A nanobody against a DUF2508 domain-containing protein

The target sequence was: MLQTPSKTTRTLLSPRIPRDNEHERYHPELEEELKECLFCLRRNAMMFDLEVDSDLIEQRIYERQALLCRYRYLLARARELGLHTILKKYQPIG

The starting nanobody sequence was: EVQLVESGGGVVQPGGSLRLSCVASRIDISSNSNAWYRQTPGNQRDWLATILFSGRIKYADSVKGRFTVSRDNAKNTVYLQMNSLRPEDTALYYCRDTFRDYWGQGTLVTVSS

Predicted starting complex, target first:
């Protein structure tokens, strides 16, 4: 029941529980999520440039906005977790 | 409220296979990314595999070729198929929604002769 991301997030500094700094709480999943969002945004931009149907152009616009929301949410998580290297590498968009 | 419930753990002989399930409730896994981890006593949780929201799948080198992740959106379930199991695969296995950062309770896998 009390399953937390911290089995991962806490402040306790035992060798078995990660500390909050990035070296001890490396989050490849969060970085992979950010990379995937950027990949999907780049792909969306390419497909938008090729699209000719007005409804499909509009679809691409909404897809972009959804991906931007996802990206901002993931950056907010990175800030909450104190992941400074990730925050330097992945800048806000828009 | 959001729950991830792992099942399918048990005792198996070396070389055997198990399929773990992670059933989600009150969260739609088809829009999120999901990962599997394992933890042995005295150690940190080890990442094993991720299925990203896009459908792309990534594996840790230690399990590549032996473990397979899949997803059944109609059942809101993520699977971990584990083949060619070894005693060092003995661990508590967790699923995680990596987008919203929710964890399951874990399911125990024991590989012993």

The site was largely helical. It offered a run of glutamates (E29, E32, E33, E36), a less polar patch around C37, C40 and L67, and a stretch comprising R70, Y73, L74 and R77. At the start, the binder's CDR2 loop lay over E32, E36 and the cysteines, CDR1 reached E33 and R70, and CDR3 ran from E29 to R77. Residues are numbered sequentially along each chain, not by an antibody scheme, and every swap is in the binder. All structures and binding effects described here were computed, not measured.

1. For L52→K/T98→N/F99→A, the predicted affinity class was unaltered, and the starting design remained the current lead. In CDR2, K52 formed salt bridges with target E32 and E36, which leucine had merely rested against. In CDR3, N98 lost threonine's hydrogen bonds to target E33 and R77, while A99 gave up the ring's contacts with R70, Y73 and L74. The new charge pairing may have offset these losses.

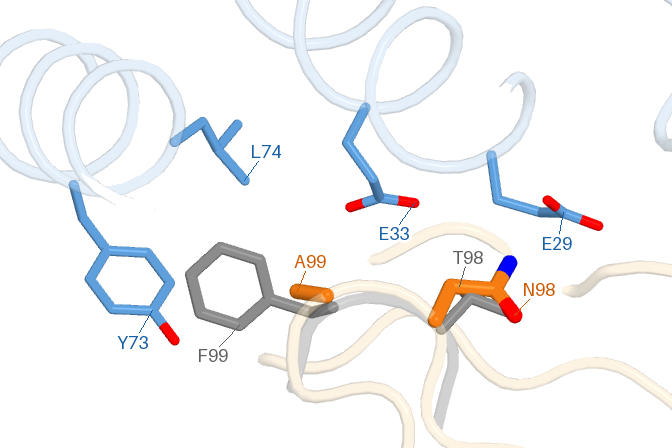
F99→A and T98→N near target E29, E33, Y73 and L74, with old side chains gray, new ones orange and target residues blue. Each close-up shows one of several predicted models, with close polar atoms joined by dashes; the text follows the consensus of the predictions, so the two can differ.

2. In terms of predicted binding, F99→L was neither a gain nor a loss and was not retained. Leucine no longer reached target R70, but it still lay against Y73 and L74 and kept the backbone hydrogen bond to R77. As the binder resettled, its R100 left target Y73 and its R96 found hydrogen bonds to Y26 and H27. An aromatic ring therefore seemed dispensable at position 99.

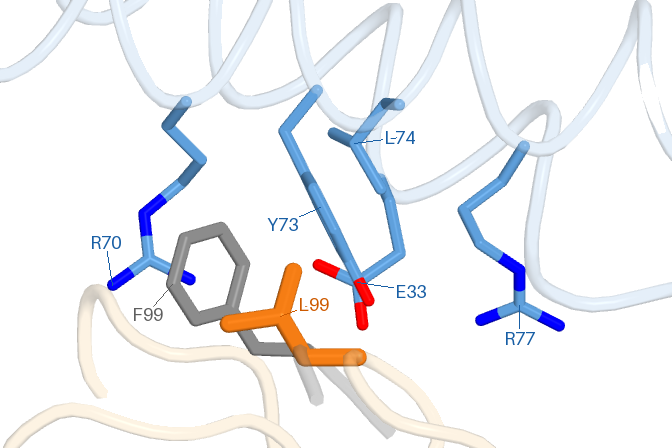
F99→L among target E33, R70, Y73, L74 and R77.

3. With S31→L/D101→G, the current lead was predicted to be outperformed, and the variant replaced it. In CDR1, L31 made the same backbone hydrogen bond to target R70 as serine had. In CDR3, G101 only grazed target R77, surrendering aspartate's salt bridge there and its contact with P5. These contacts did not explain the gain, and neither swap was tested alone.

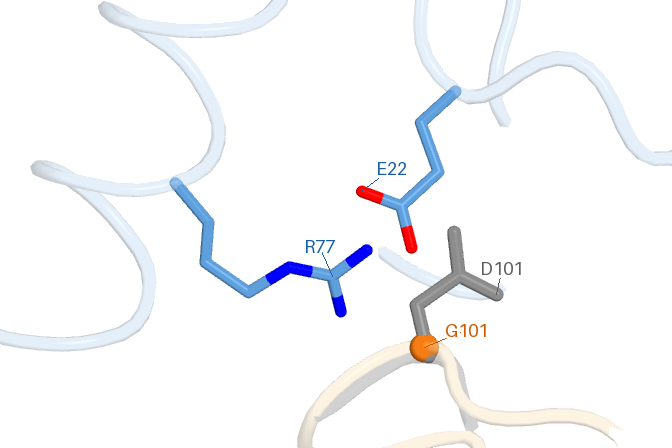
D101→G beside target E22 and R77.

4. The R100→L variant had lower computed affinity than the current lead and was dropped. Arginine had rested against target Y73, whereas leucine only brushed Y73 and R77. Binder L52 and R96 also lost their close fit with target E32 and E29, respectively. Arginine's long, flat-ended side chain may have suited the tyrosine ring better, although that contact had lapsed without net cost in earlier steps.

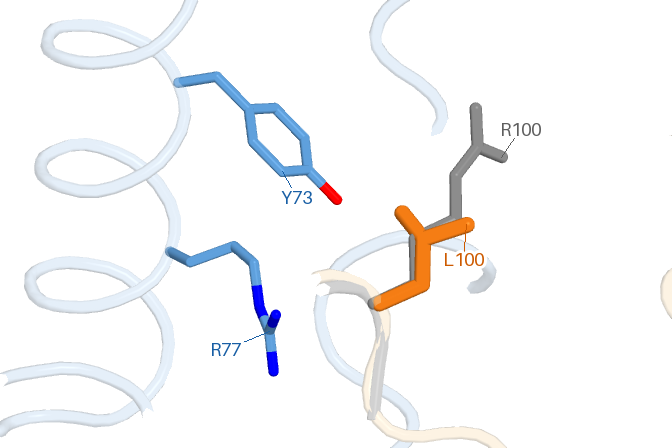
R100→L near target Y73 and R77.

5. For R100→I/G101→Y, the predicted affinity class was compromised, so the current lead stood. I100 lost touch with target Y73, while Y101 reached target I17 and L81, well beyond glycine's range. The binder adopted a different pose, suggesting that these hydrophobic contacts came at the expense of the earlier fit.

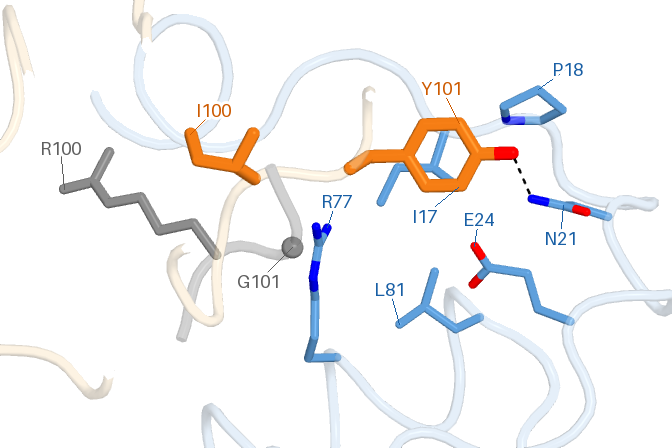
G101→Y and R100→I with target I17, P18, N21, E24, R77 and L81.

6. In modelled binding, R96→N/R100→V/G101→I fell far behind the current lead and was set aside. The variant could not be placed reliably on the target, so its contacts were unknown. The swaps removed the arginine paired with target E29 and the one lying on Y73, and put a branched side chain in place of glycine. Any of these could have contributed.

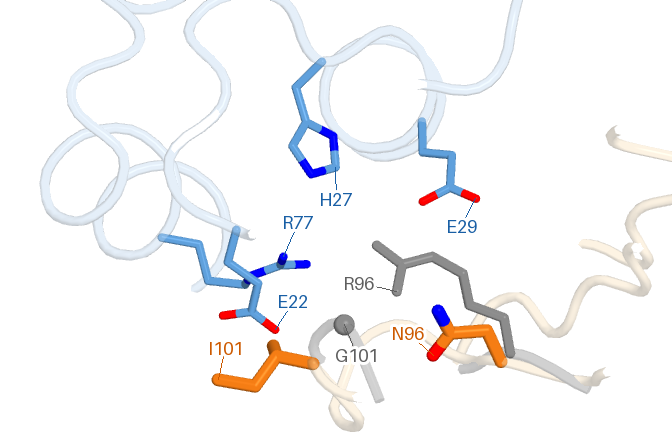
R96→N and G101→I laid onto the earlier pose, near target E22, H27, E29 and R77.

7. With S54→G, the current lead was predicted to be matched, and serine stayed. Serine had touched and hydrogen-bonded to target E36. Glycine used its backbone to bond to E36 and R43, and the neighboring binder G55 also bonded to E36. The main chain of this CDR2 turn could apparently stand in for the hydroxyl group.

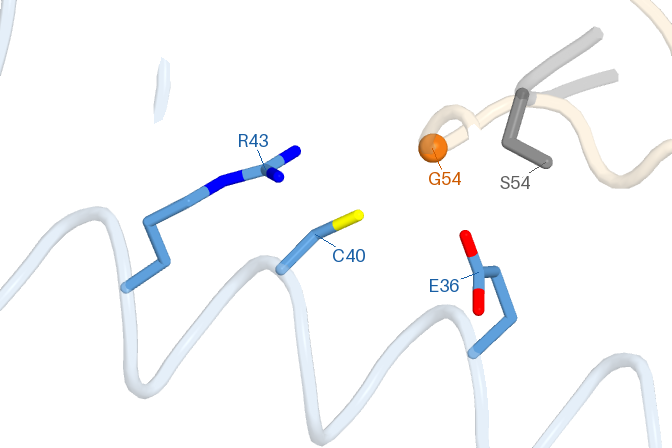
S54→G beside target E36, C40 and R43.

8. The T98→N/F99→R/R100→T variant showed decreased predicted affinity and was discarded. In a changed pose, N98 still met target E29 and E33 but lost the backbone bond to R77. R99 lacked phenylalanine's contacts with target R70, Y73 and L74, and T100 made no lasting contact. Since alanine at 99 had been tolerated in step 1, lost bulk there was unlikely to be the whole cause. A positive charge near the target's arginines, or the loss of R100, may have mattered.

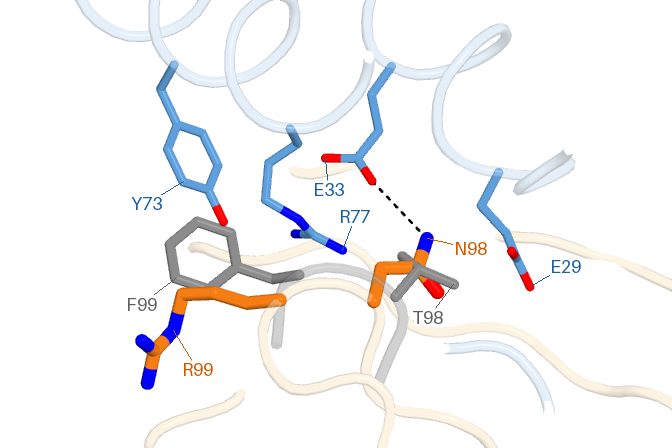
F99→R and T98→N with target E29, E33, Y73 and R77.

9. For L31→Y/S33→N/F53→Y, the predicted affinity class was severely compromised, and none of the swaps was kept. Y31 preserved the backbone bond to target R70, but N33 touched E33 without serine's hydrogen bond. Y53 stayed among target E36, C40, L67 and R70 but lost C37. A hydroxyl may have been unwelcome in this less polar patch, though its effect could not be separated from the CDR1 changes.

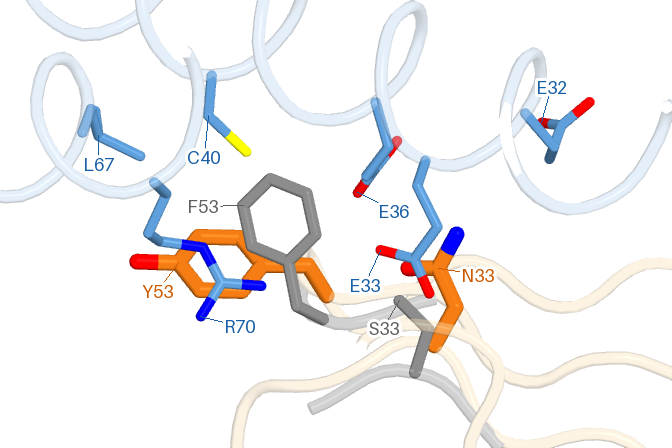
F53→Y and S33→N with target E32, E33, E36, C40, L67 and R70.

10. In terms of expected binding, L52→K/K58→N/G101→Q was a large setback, leaving the current lead in place. K52 again paired with target E32 and E36, but N58 abandoned lysine's salt bridge to E32. Q101 hydrogen-bonded to target R77, while the backbones of binder T98 and F99 lost their bonds to it. Because K52 had been tolerated in step 1, the other swaps were the likelier causes.

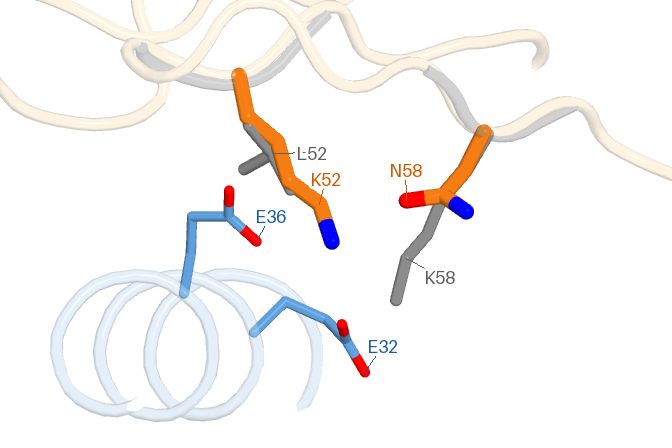
L52→K and K58→N opposite target E32 and E36.

11. Against S33→A/L52→I, the current lead was predicted to be by far the better binder and was retained. No dependable model of the complex emerged. Alanine removed the hydroxyl that had bonded to target E33, and isoleucine moved a branch closer to the backbone where leucine had lain over E32 and E36. Together with step 9, this suggested a need for serine at 33 without proving it.

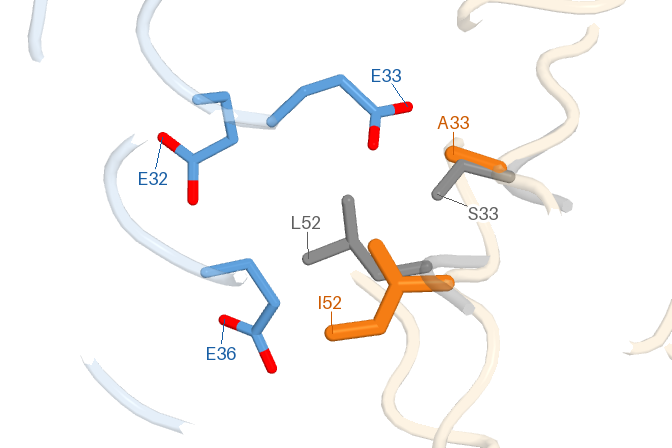
L52→I and S33→A laid onto the earlier pose, near target E32, E33 and E36.

12. The N32→S variant had increased computed affinity and became the current lead. Both asparagine and serine made only glancing contact with target R70, so no new interaction accounted for the gain. The smaller side chain may have let CDR1 settle more comfortably.

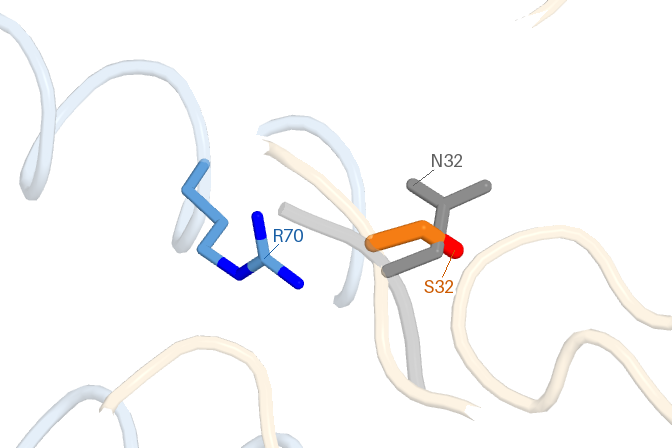
N32→S near target R70.

13. For S54→Q, the predicted affinity class was sharply compromised, and the swap was rejected. Glutamine reached target C40 and hydrogen-bonded to R43, but gave up serine's hold on E36. Glycine had preserved a bond to E36 in step 7, so the turn appeared to need a residue small enough to stay close to that glutamate.

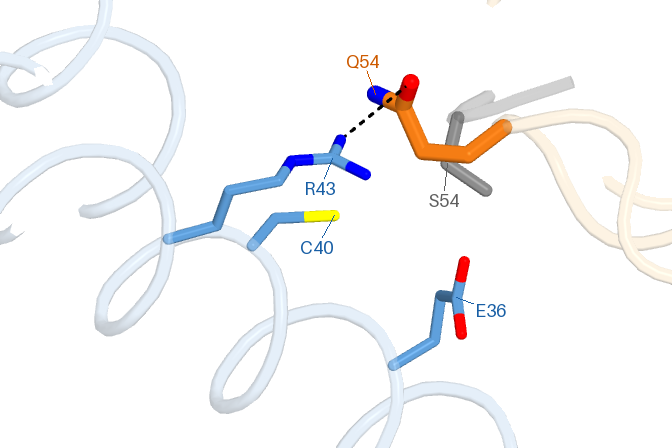
S54→Q with target E36, C40 and R43.

14. In predicted binding, L31→E/S32→E was much poorer than the current lead and went no further. Neither glutamate formed a salt bridge with target R70: position 31 kept only its backbone bond, and position 32 drifted out of contact. Binder F99 also lost a backbone bond to target E33, and R100 left Y73. Added negative charge may have been unfavorable so near the target's glutamates.

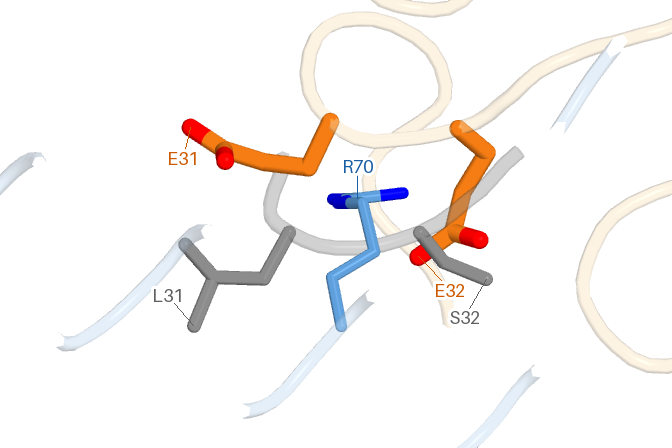
L31→E and S32→E near target R70.

15. With I29→V/L52→W/I57→L, the current lead was predicted to be surpassed, and all three swaps were carried forward. Positions 29 and 57 had no stable target contact before or after. W52 covered target E32 and E36 as leucine had, but offered a broader surface. The binder moved, bringing its framework Y37 against target H23, with a hydrogen bond, and its Q44 against Y26. Tryptophan was a plausible contributor, but no variant isolated it.

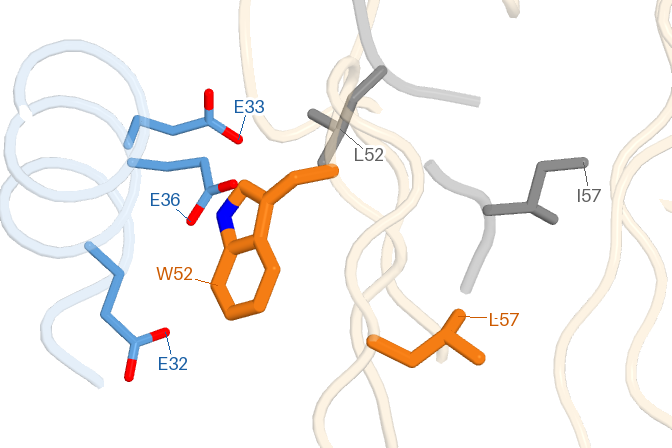
L52→W and I57→L with target E32, E33 and E36.

16. The R56→F variant had far lower predicted affinity than the current lead and was not adopted. This CDR2 arginine had formed a salt bridge with target E36 and lain along E36 and F39, whereas phenylalanine held no persistent contact. The framework contacts with target H23 and Y26 vanished too. Arginine's combination of reach and charge probably helped to anchor the binder.

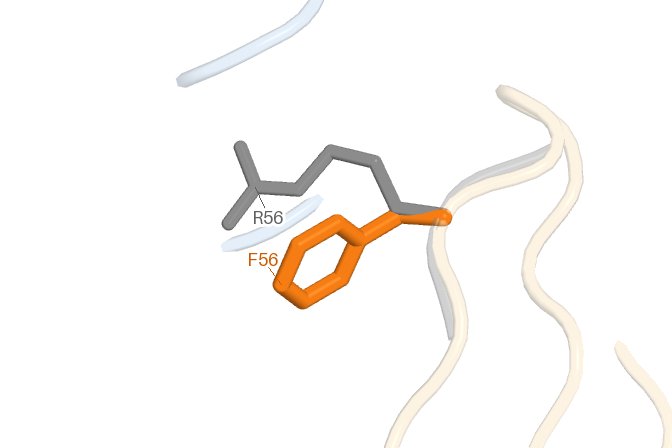
R56→F, with no target residue close enough to be drawn.

The best design was that of step 15, which carried I29→V/S31→L/N32→S/L52→W/I57→L/D101→G. It was predicted to bind far better than the start, with a confidently modelled interface.

Its sequence was: EVQLVESGGGVVQPGGSLRLSCVASRIDVSLSSNAWYRQTPGNQRDWLATIWFSGRLKYADSVKGRFTVSRDNAKNTVYLQMNSLRPEDTALYYCRDTFRGYWGQGTLVTVSS

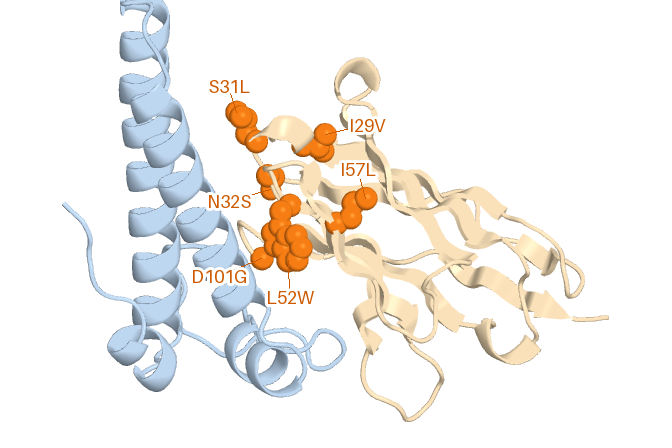
The final complex, with the target pale blue, the binder pale orange and the side chains that differ from the start shown as orange spheres.

The predictions favored a binder that met the target's glutamates with positive charges and small hydrogen-bonding groups: R56 and S54 at E36, K58 at E32, R96 at E29, and S33 and T98 at E33. Single swaps supported arginine at 56 and a small residue at 54, while the case for the others rested on contacts and combined swaps. The best design also placed tryptophan at 52 over target E32 and E36, and phenylalanine at 53 against C37, C40 and L67, with framework Y37 and Q44 reaching H23 and Y26.

Along the target's R70 to R77 stretch, the models favored arginine at binder position 100, phenylalanine or leucine at 99, and backbone hydrogen bonds from 98 and 99 to R77. Serine suited position 32, and the best design had glycine at 101. The changes to avoid, on these predictions, were glutamine at 54, phenylalanine at 56, leucine at 100 and paired glutamates at 31 and 32. Replacing S33 or enlarging G101 also called for caution, though each was tried only alongside other swaps.